# Mutating a minibinder against a DUF4288 domain-containing protein

The surface that the binder covered had three parts: a target strand whose backbone was available for pairing, a helix beside it, and a largely hydrophobic stretch of loop. The target was a DUF4288 domain-containing protein from Actinomycetes, and the design was an 84-residue minibinder. All structures and binding outcomes here were computed, and none was measured experimentally.

Target sequence: MTALFFPPSSRGPEETRRWFAVRCVLALTTEPDAGAAVGTTPYEERVTLWFADSAGEAIELAETEVRDYLAAVDEVDSGPLLSQAYELEGEPGHGLEVFSLIRSSPLPPQEYVDRFFDTGDELQRDVGA

Starting binder sequence: QESKVVKASEWLVRAKNLETGEYVTFDLTLYFNKNGNLVRVTVDGEEAPLKDGIFTFEVGGMEFEIDASEQSPENKFPNLRRLR

In silico complex, binder last:
Amino acid sequence: MTALFFPPSSRGPEETRRWFAVRCVLALTTEPDAGAAVGTTPYEERVTLWFADSAGEAIELAETEVRDYLAAVDEVDSGPLLSQAYELEGEPGHGLEVFSLIRSSPLPPQEYVDRFFDTGDELQRDVGA
Amino acid sequence: QESKVVKASEWLVRAKNLETGEYVTFDLTLYFNKNGNLVRVTVDGEEAPLKDGIFTFEVGGMEFEIDASEQSPENKFPNLRRLR
Repeated sequence: MTALFFPPSSRGPEETRRWFAVRCVLALTTEPDAGAAVGTTPYEERVTLWFADSAGEAIELAETEVRDYLAAVDEVDSGPLLSQAYELEGEPGHGLEVFSLIRSSPLPPQEYVDRFFDTGDELQRDVGA
Repeated sequence: QESKVVKASEWLVRAKNLETGEYVTFDLTLYFNKNGNLVRVTVDGEEAPLKDGIFTFEVGGMEFEIDASEQSPENKFPNLRRLR
């Protein structure tokens, strides 16, 4: 029944647009006074939501926003190191889960928190400037 | 060892090769059995080999690892590691 499956040209835009969550991983480098000499690089993970025709378009939108964001806070960046997109099951709204990560570990809870939630080493960007 | 797939989780991934500055994009699919265990991984439709509970694959000159014990069908993002 090939007559029932026409090529993509028969699709409407609203039929292909869906909500996507995109996770971007960035390396944050400040101009020259930020030292590789100190032996650390700050990293940021951002999750953003996009209404797009494809996961590929959602990633393009998210990476453009990352570059705009970094330009606004005066960071030098050549783009995300890693971007991951998935389609949401619904529209954004109250109670929609956009991030969860389950890990199994033989560590006791306190050791797990200490190992994976590094006390004092995490950075938060000042968004008010 | 139940290899029957009952759920698949799918992502589009874009990764930067730090040696070249170039990007690659690939489809990543994780397949779970009824007990919630990861039993199969595909990258652009091709199966990634499994050894000792760890799936490995290469794309765009980069090598990645997916540890089966760190994945769940409820995760919104895969726990993906880059080896080089």

The binder's first strand paired with the target through backbone hydrogen bonds from L12, R14 and K16 to target A85, S83 and L81, respectively. The side chains of L12 and R14 reached the target helix. A binder loop, from S72 to N79, lay along target residues E97 to I102 and also met target Q84 and Y86. Each trial was made on the parent sequence, meaning the best design up to that point, and compared with it.

## Trial 1: F77→L

The binder was changed by F77→L, and predicted binding was impaired. In the binder loop, F77 had rested against target A21, R23, V47, Q84, Y86 and F99. Leucine kept only R23, Y86 and F99, and binder K76 lost its contact with target V98. In this parent sequence, the smaller side chain apparently filled the site less completely. F77 was retained.

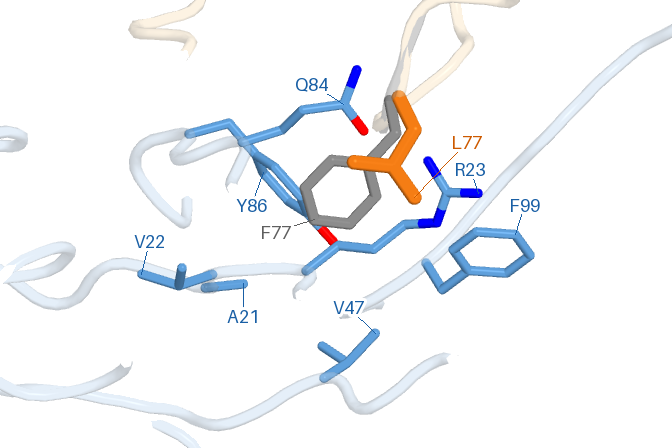
F77→L, with the old side chain in gray, the new one in orange, and target residues including R23, Y86 and F99 in blue. Dashes in these pictures mark polar contacts in a single prediction; only those that persist from model to model count as bonds in the text.

## Trial 2: L12→F + N75→A + K76→R

When the binder underwent L12→F + N75→A + K76→R, the complex was predicted to form far less readily. L12 had touched target A55 and I59, N75 had hydrogen-bonded to the backbone of target I102, and K76 had lain against target Y86 and E97 to F99. The mutant could not be placed reliably on the target. Added bulk at 12, a lost hydrogen bond at 75 or a broader charged group at 76 could each have contributed, and none was kept.

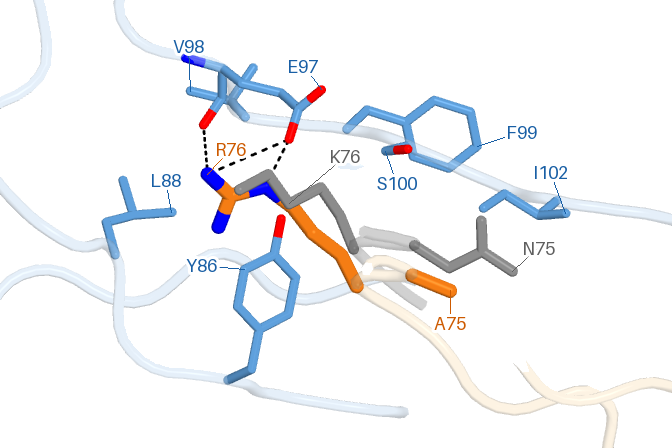
K76→R and N75→A, with target residues including Y86, E97, F99 and I102.

## Trial 3: R14→E

The modelled interface after R14→E was much less stable. On the binder's first strand, R14 had leaned on target I59 and formed a salt bridge with target E63. No dependable arrangement emerged for the mutant. Glutamate would put a negative charge beside E63, probably turning attraction into repulsion, and the parent sequence stood.

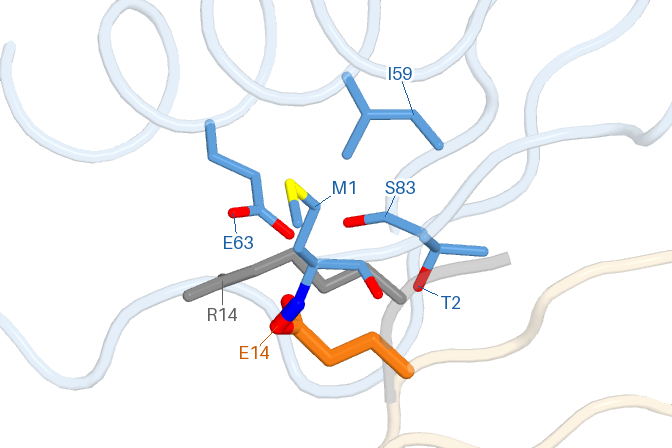
R14→E, with target residues including I59, E63 and S83.

## Trial 4: L80→K

Once L80→K was introduced, the predicted interaction weakened. Leucine and lysine at this binder loop position both only grazed target L82 and Q84. Elsewhere, binder K76 gained a salt bridge with target E97, while binder F77 lost contact with target A21. The new charge may have shifted the loop unfavorably despite the added salt bridge. The mutation was dropped.

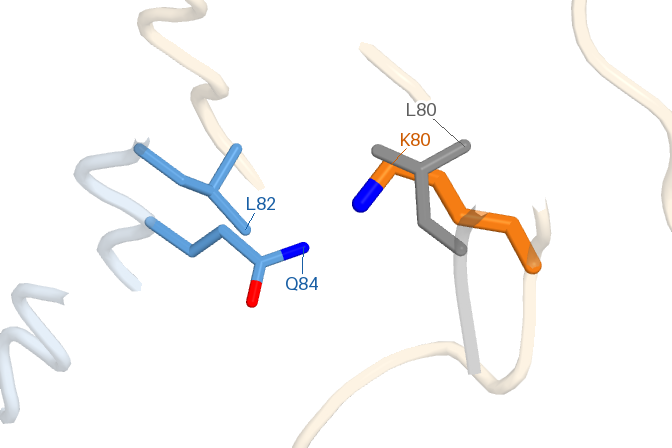
L80→K, with target L82 and Q84.

## Trial 5: L12→E

The model suggested that L12→E left affinity far lower than before. Binder L12 had sat against A55 and I59 of the target helix while its backbone paired with target A85. The mutant had no trustworthy bound structure. Burying a carboxylate against these nonpolar residues would probably be costly, and leucine stayed.

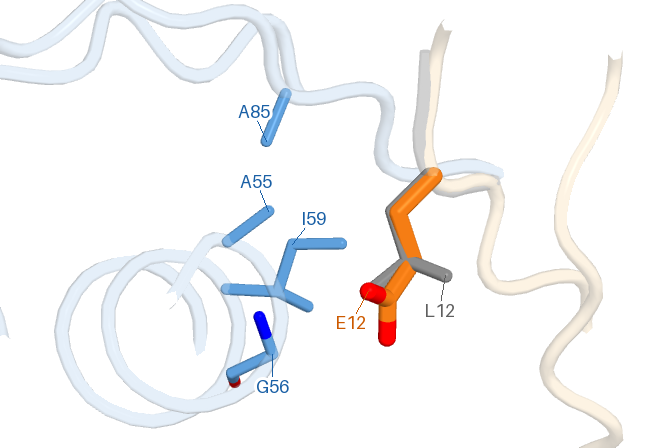
L12→E, with target A55, G56, I59 and A85.

## Trial 6: L12→F

The binder was changed by L12→F alone, and what followed was a large impairment of predicted binding. Its position on the target became uncertain. Phenylalanine is hydrophobic like leucine, so the space beside target A55 and I59 seemed to select for size and shape too. This mutation, also discarded, could by itself have accounted for trial 2, although that did not show the other two to be harmless.

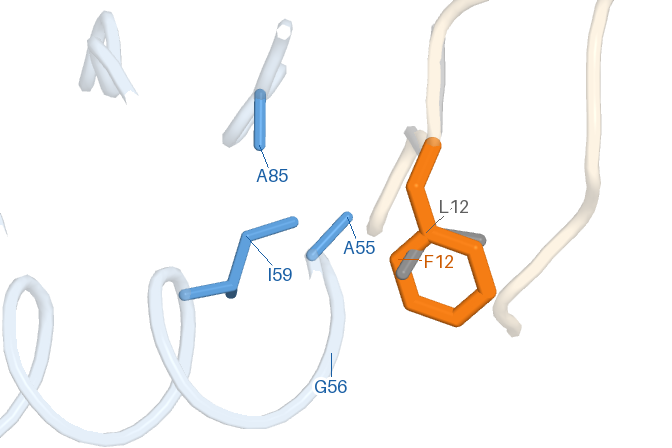
L12→F, with target A55, G56, I59 and A85.

## Trial 7: N75→T + K76→R + F77→R

With N75→T + K76→R + F77→R, the complex was expected to form far less readily. These neighboring binder residues had supplied much of the contact with the target loop, and no reliable complex was obtained after their replacement. Arginine at 77 would bring a positive charge into a mostly nonpolar site containing target R23. That was a plausible cause, but it was not isolated, and the set was rejected.

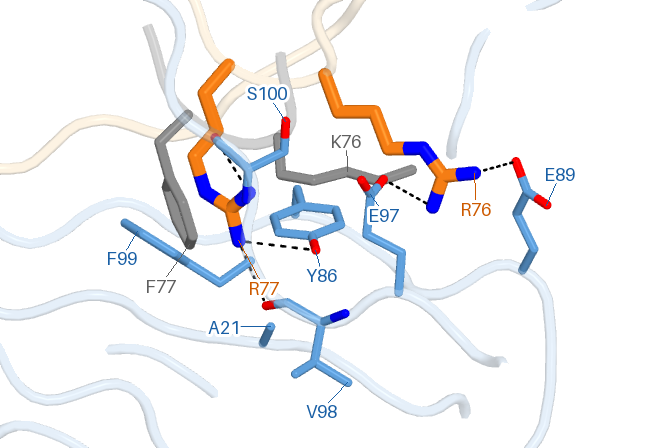
F77→R and K76→R, with target residues including Y86, E89, E97 and F99.

## Trial 8: E70→S

After E70→S, the interface was predicted to be less stable. Binder E70, in a loop, had only brushed target I102, and serine made no consistent contact with the target. So small a change did not clearly explain the result. E70 was kept.

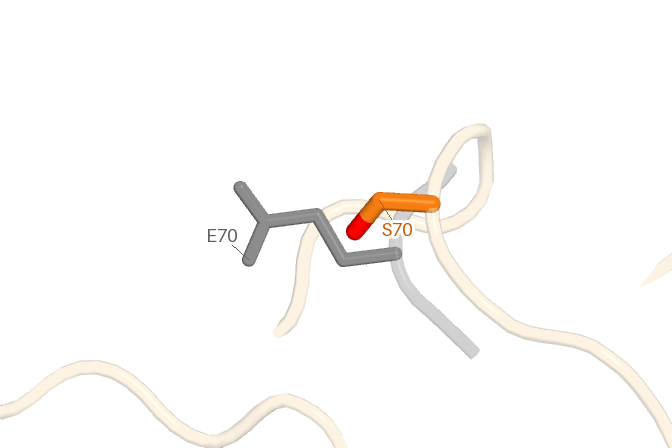
E70→S, with no target residue near enough to be drawn.

## Trial 9: K16→R + L18→F + F77→Q

Once K16→R + L18→F + F77→Q was introduced, the computed interaction weakened sharply. Binder K16 had paired with target L81, L18 had lightly touched the same residue, and F77 had occupied the site by target Y86 and F99. The mutant's contacts could not be assigned with confidence. Polar glutamine may have suited that aromatic site poorly, though the two enlarged side chains could also have interfered. None was carried forward.

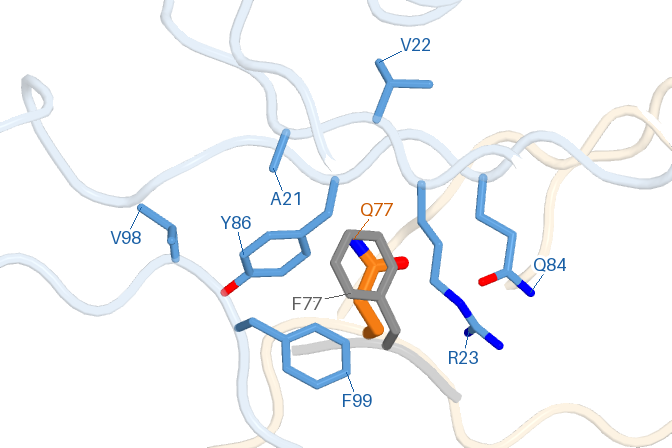
F77→Q, with target residues including R23, Q84, Y86 and F99.

## Trial 10: L18→T

The model suggested that L18→T left affinity about where it was. This binder loop residue lay just beyond the first strand, and both side chains made only glancing contact with target L81. A hydrophobic group seemed to add little at this rim. The parent sequence was unchanged.

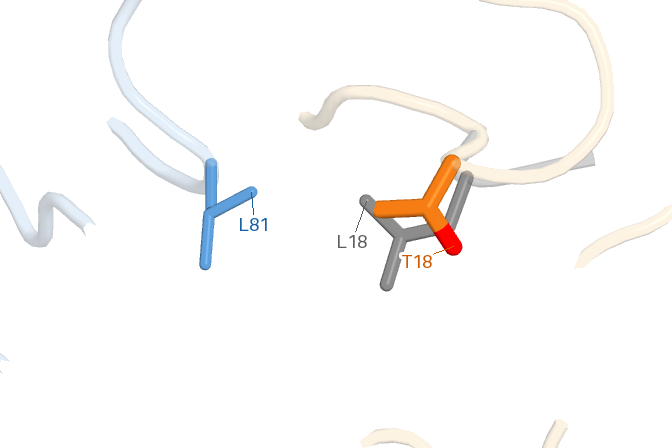
L18→T, with target L81.

## Trial 11: E74→N + K76→V + F77→I

The binder received E74→N + K76→V + F77→I, and predicted binding suffered. Position 74 lost its backbone hydrogen bond to target S100. V76 kept its own backbone bond to S100 but no longer reached target E97 or V98, and I77 touched only target R23 and F99. The smaller, beta-branched side chains appeared to cover less of the target, but the loss could not be assigned to one mutation. All three were dropped.

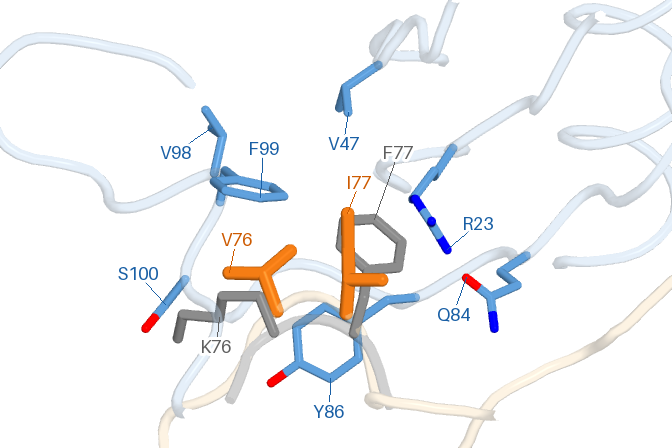
F77→I and K76→V, with target residues including R23, Y86, F99 and S100.

## Trial 12: E74→H

When the binder underwent E74→H, the complex was predicted to form more readily. Histidine made the same backbone hydrogen bond to target S100 as glutamate had, so its direct contacts did not explain the gain. Removing the negative charge may have let the loop settle differently: binder F77 now paired with the backbone of S100 and no longer lay against target A21 or V47. This design became the parent sequence.

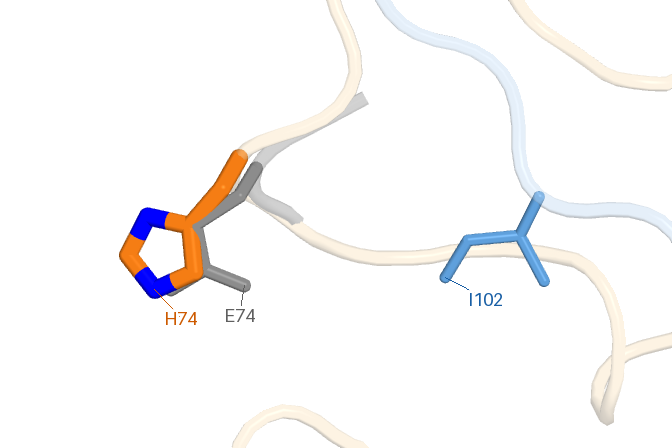
E74→H, with target I102.

## Trial 13: K16→L + Q71→M + F77→R

The modelled interface after K16→L + Q71→M + F77→R was far less stable. L16 preserved the backbone bond and packing with target L81, and position 71 had no lasting target contact before or after. R77 still touched target R23 and F99, but it lost target Q84, Y86 and the backbone bond to S100, and its positive charge sat near that of R23. The contacts pointed to position 77 as the likeliest cause without isolating it. The set was discarded.

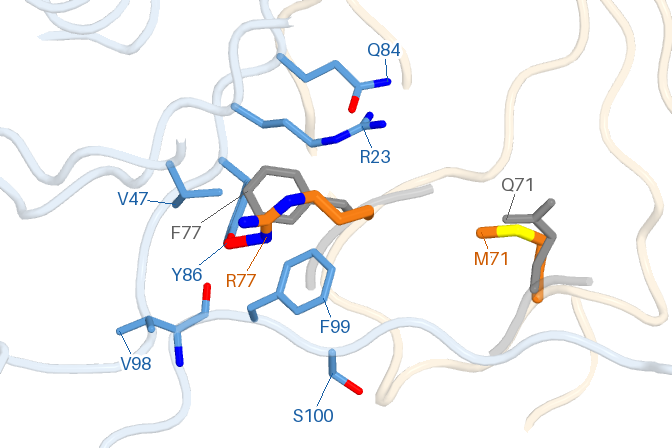
F77→R and Q71→M, with target residues including R23, Q84, Y86 and F99.

## Trial 14: N75→V

Once N75→V was introduced, the predicted interaction persisted at about the same strength. N75 had touched target L101 and I102, whereas valine touched S100 and I102. Binder E70 gained a hydrogen bond to target S104 and binder K76 a salt bridge with target E89, but binder H74 lost its backbone bond to S100. Gains and losses may have cancelled, and the parent sequence stayed as it was.

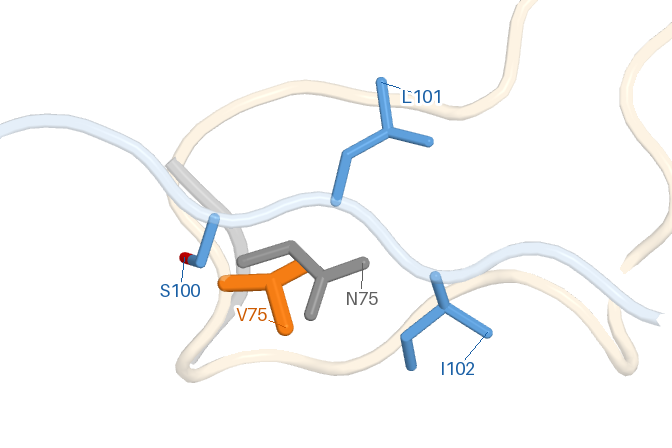
N75→V, with target S100, L101 and I102.

## Trial 15: W11→Y + F77→L + R82→V

The model suggested that W11→Y + F77→L + R82→V left affinity higher than before. On the first strand, Y11 rested on target Y86 as tryptophan had. Binder position 82, on the sixth strand, made no regular target contact with either side chain. L77 kept phenylalanine's contacts with target R23, Q84, Y86 and F99 and its backbone bond to S100, while binder K76 gained a salt bridge with target E89.

Leucine had lost contacts in trial 1 but lost none here, which suggested that its fit depended on the surrounding sequence. No single mutation could be credited, and all three entered the parent sequence.

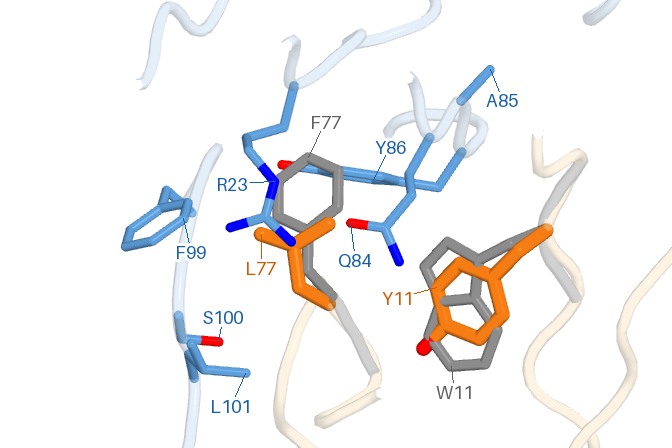
F77→L and W11→Y, with target residues including R23, Q84, Y86 and F99.

## Trial 16: R14→S + K16→S + P78→Q

The binder was changed by R14→S + K16→S + P78→Q, and predicted binding was severely impaired. R14 had engaged target I59 and E63, while K16 had lain against target L81 and hydrogen-bonded to the backbone of target S78. P78 had only skimmed target Q84 and L101. No credible bound arrangement remained. Serines were probably too short to replace the long strand side chains, and losing proline may also have loosened the loop. The mutations were not kept.

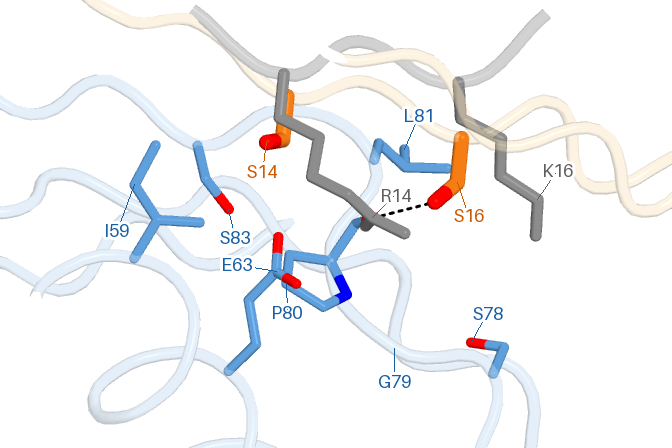
R14→S and K16→S, with target residues including I59, E63, S78 and L81.

## Trial 17: N75→V

When the current parent sequence underwent N75→V, the complex was predicted to form more readily. Here N75 had packed against only target I102. Valine spanned target S100, L101 and I102, and binder E70 again gained a hydrogen bond to target S104. In trial 14 valine had traded one contact for another, whereas here it extended the packing on a largely hydrophobic patch, which may explain the different result. V75 was carried forward.

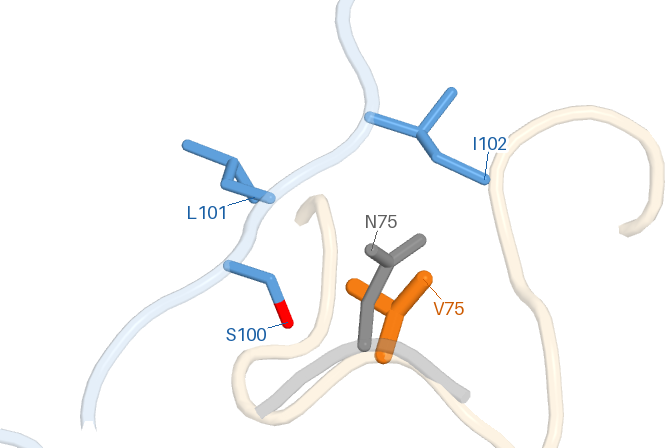
N75→V, with target S100, L101 and I102.

## Trial 18: K16→L

After K16→L, the modelled interface was about as stable as before. Leucine gave up the hydrogen bond to the backbone of target S78 but kept the backbone pairing and packing with target L81. Those retained contacts seemed to matter more than lysine's charge. The parent sequence kept K16.

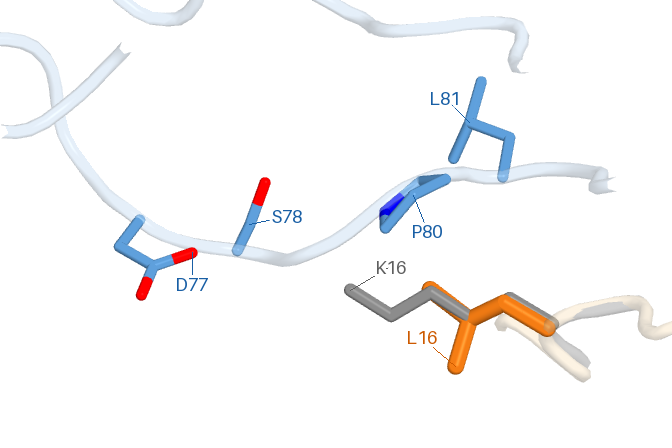
K16→L, with target D77, S78, P80 and L81.

## Trial 19: E47→T

With E47→T introduced, the predicted interaction was essentially unaltered. Neither side chain at this binder loop position made a persistent contact with the target, consistent with a site outside the interface. The mutation was not adopted.

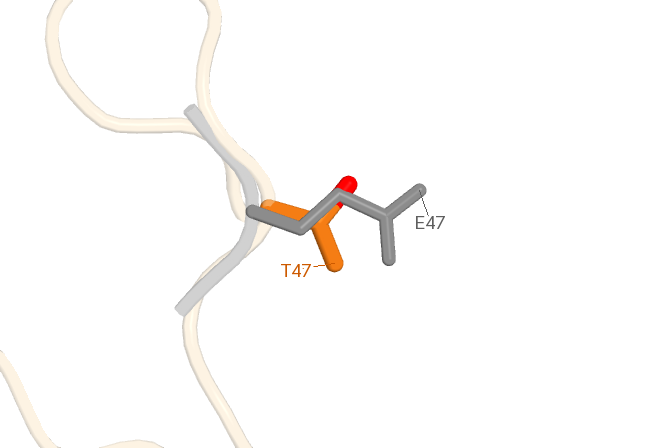
E47→T, with no target residue near enough to be drawn.

## The final design

The best design came from trial 17 and carried W11→Y + E74→H + N75→V + F77→L + R82→V. It was predicted to bind far better than the starting binder, and its interface was modelled with confidence.

Final binder sequence: QESKVVKASEYLVRAKNLETGEYVTFDLTLYFNKNGNLVRVTVDGEEAPLKDGIFTFEVGGMEFEIDASEQSPHVKLPNLRVLR

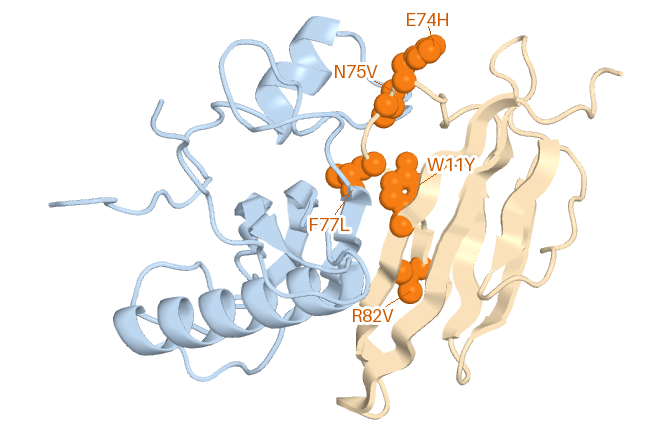
The whole final complex, with the target in pale blue, the binder in pale orange, and side chains that differ from the start as orange spheres.

## What this target wants from a binder

The predictions favored a binder strand paired with the backbone of target L81, S83 and A85. Binder position 12 did best with leucine against target A55 and I59, and position 14 with arginine reaching target E63. Position 11 carried an aromatic ring against target Y86 throughout, while position 16 accepted lysine or leucine beside target L81.

In the binder loop, the predictions favored backbone hydrogen bonds to target S100 with close packing around them. Position 77 suited phenylalanine or, in the later sequence, leucine against target Y86 and F99. Valine at 75 helped when it covered target S100 to I102. Lysine at 76 offered both a long chain for packing and a charge for target E89. Histidine was preferred to glutamate at 74, and glutamate to serine at 70, for reasons the contacts left unclear.

The clearest things to avoid, by these predictions, were a negative charge or a bulky ring at binder position 12, a negative charge at 14, and lysine at 80. Every design with arginine or glutamine at 77 also fared far worse, though always alongside other mutations, so the predictions favored keeping that side chain hydrophobic beside target R23.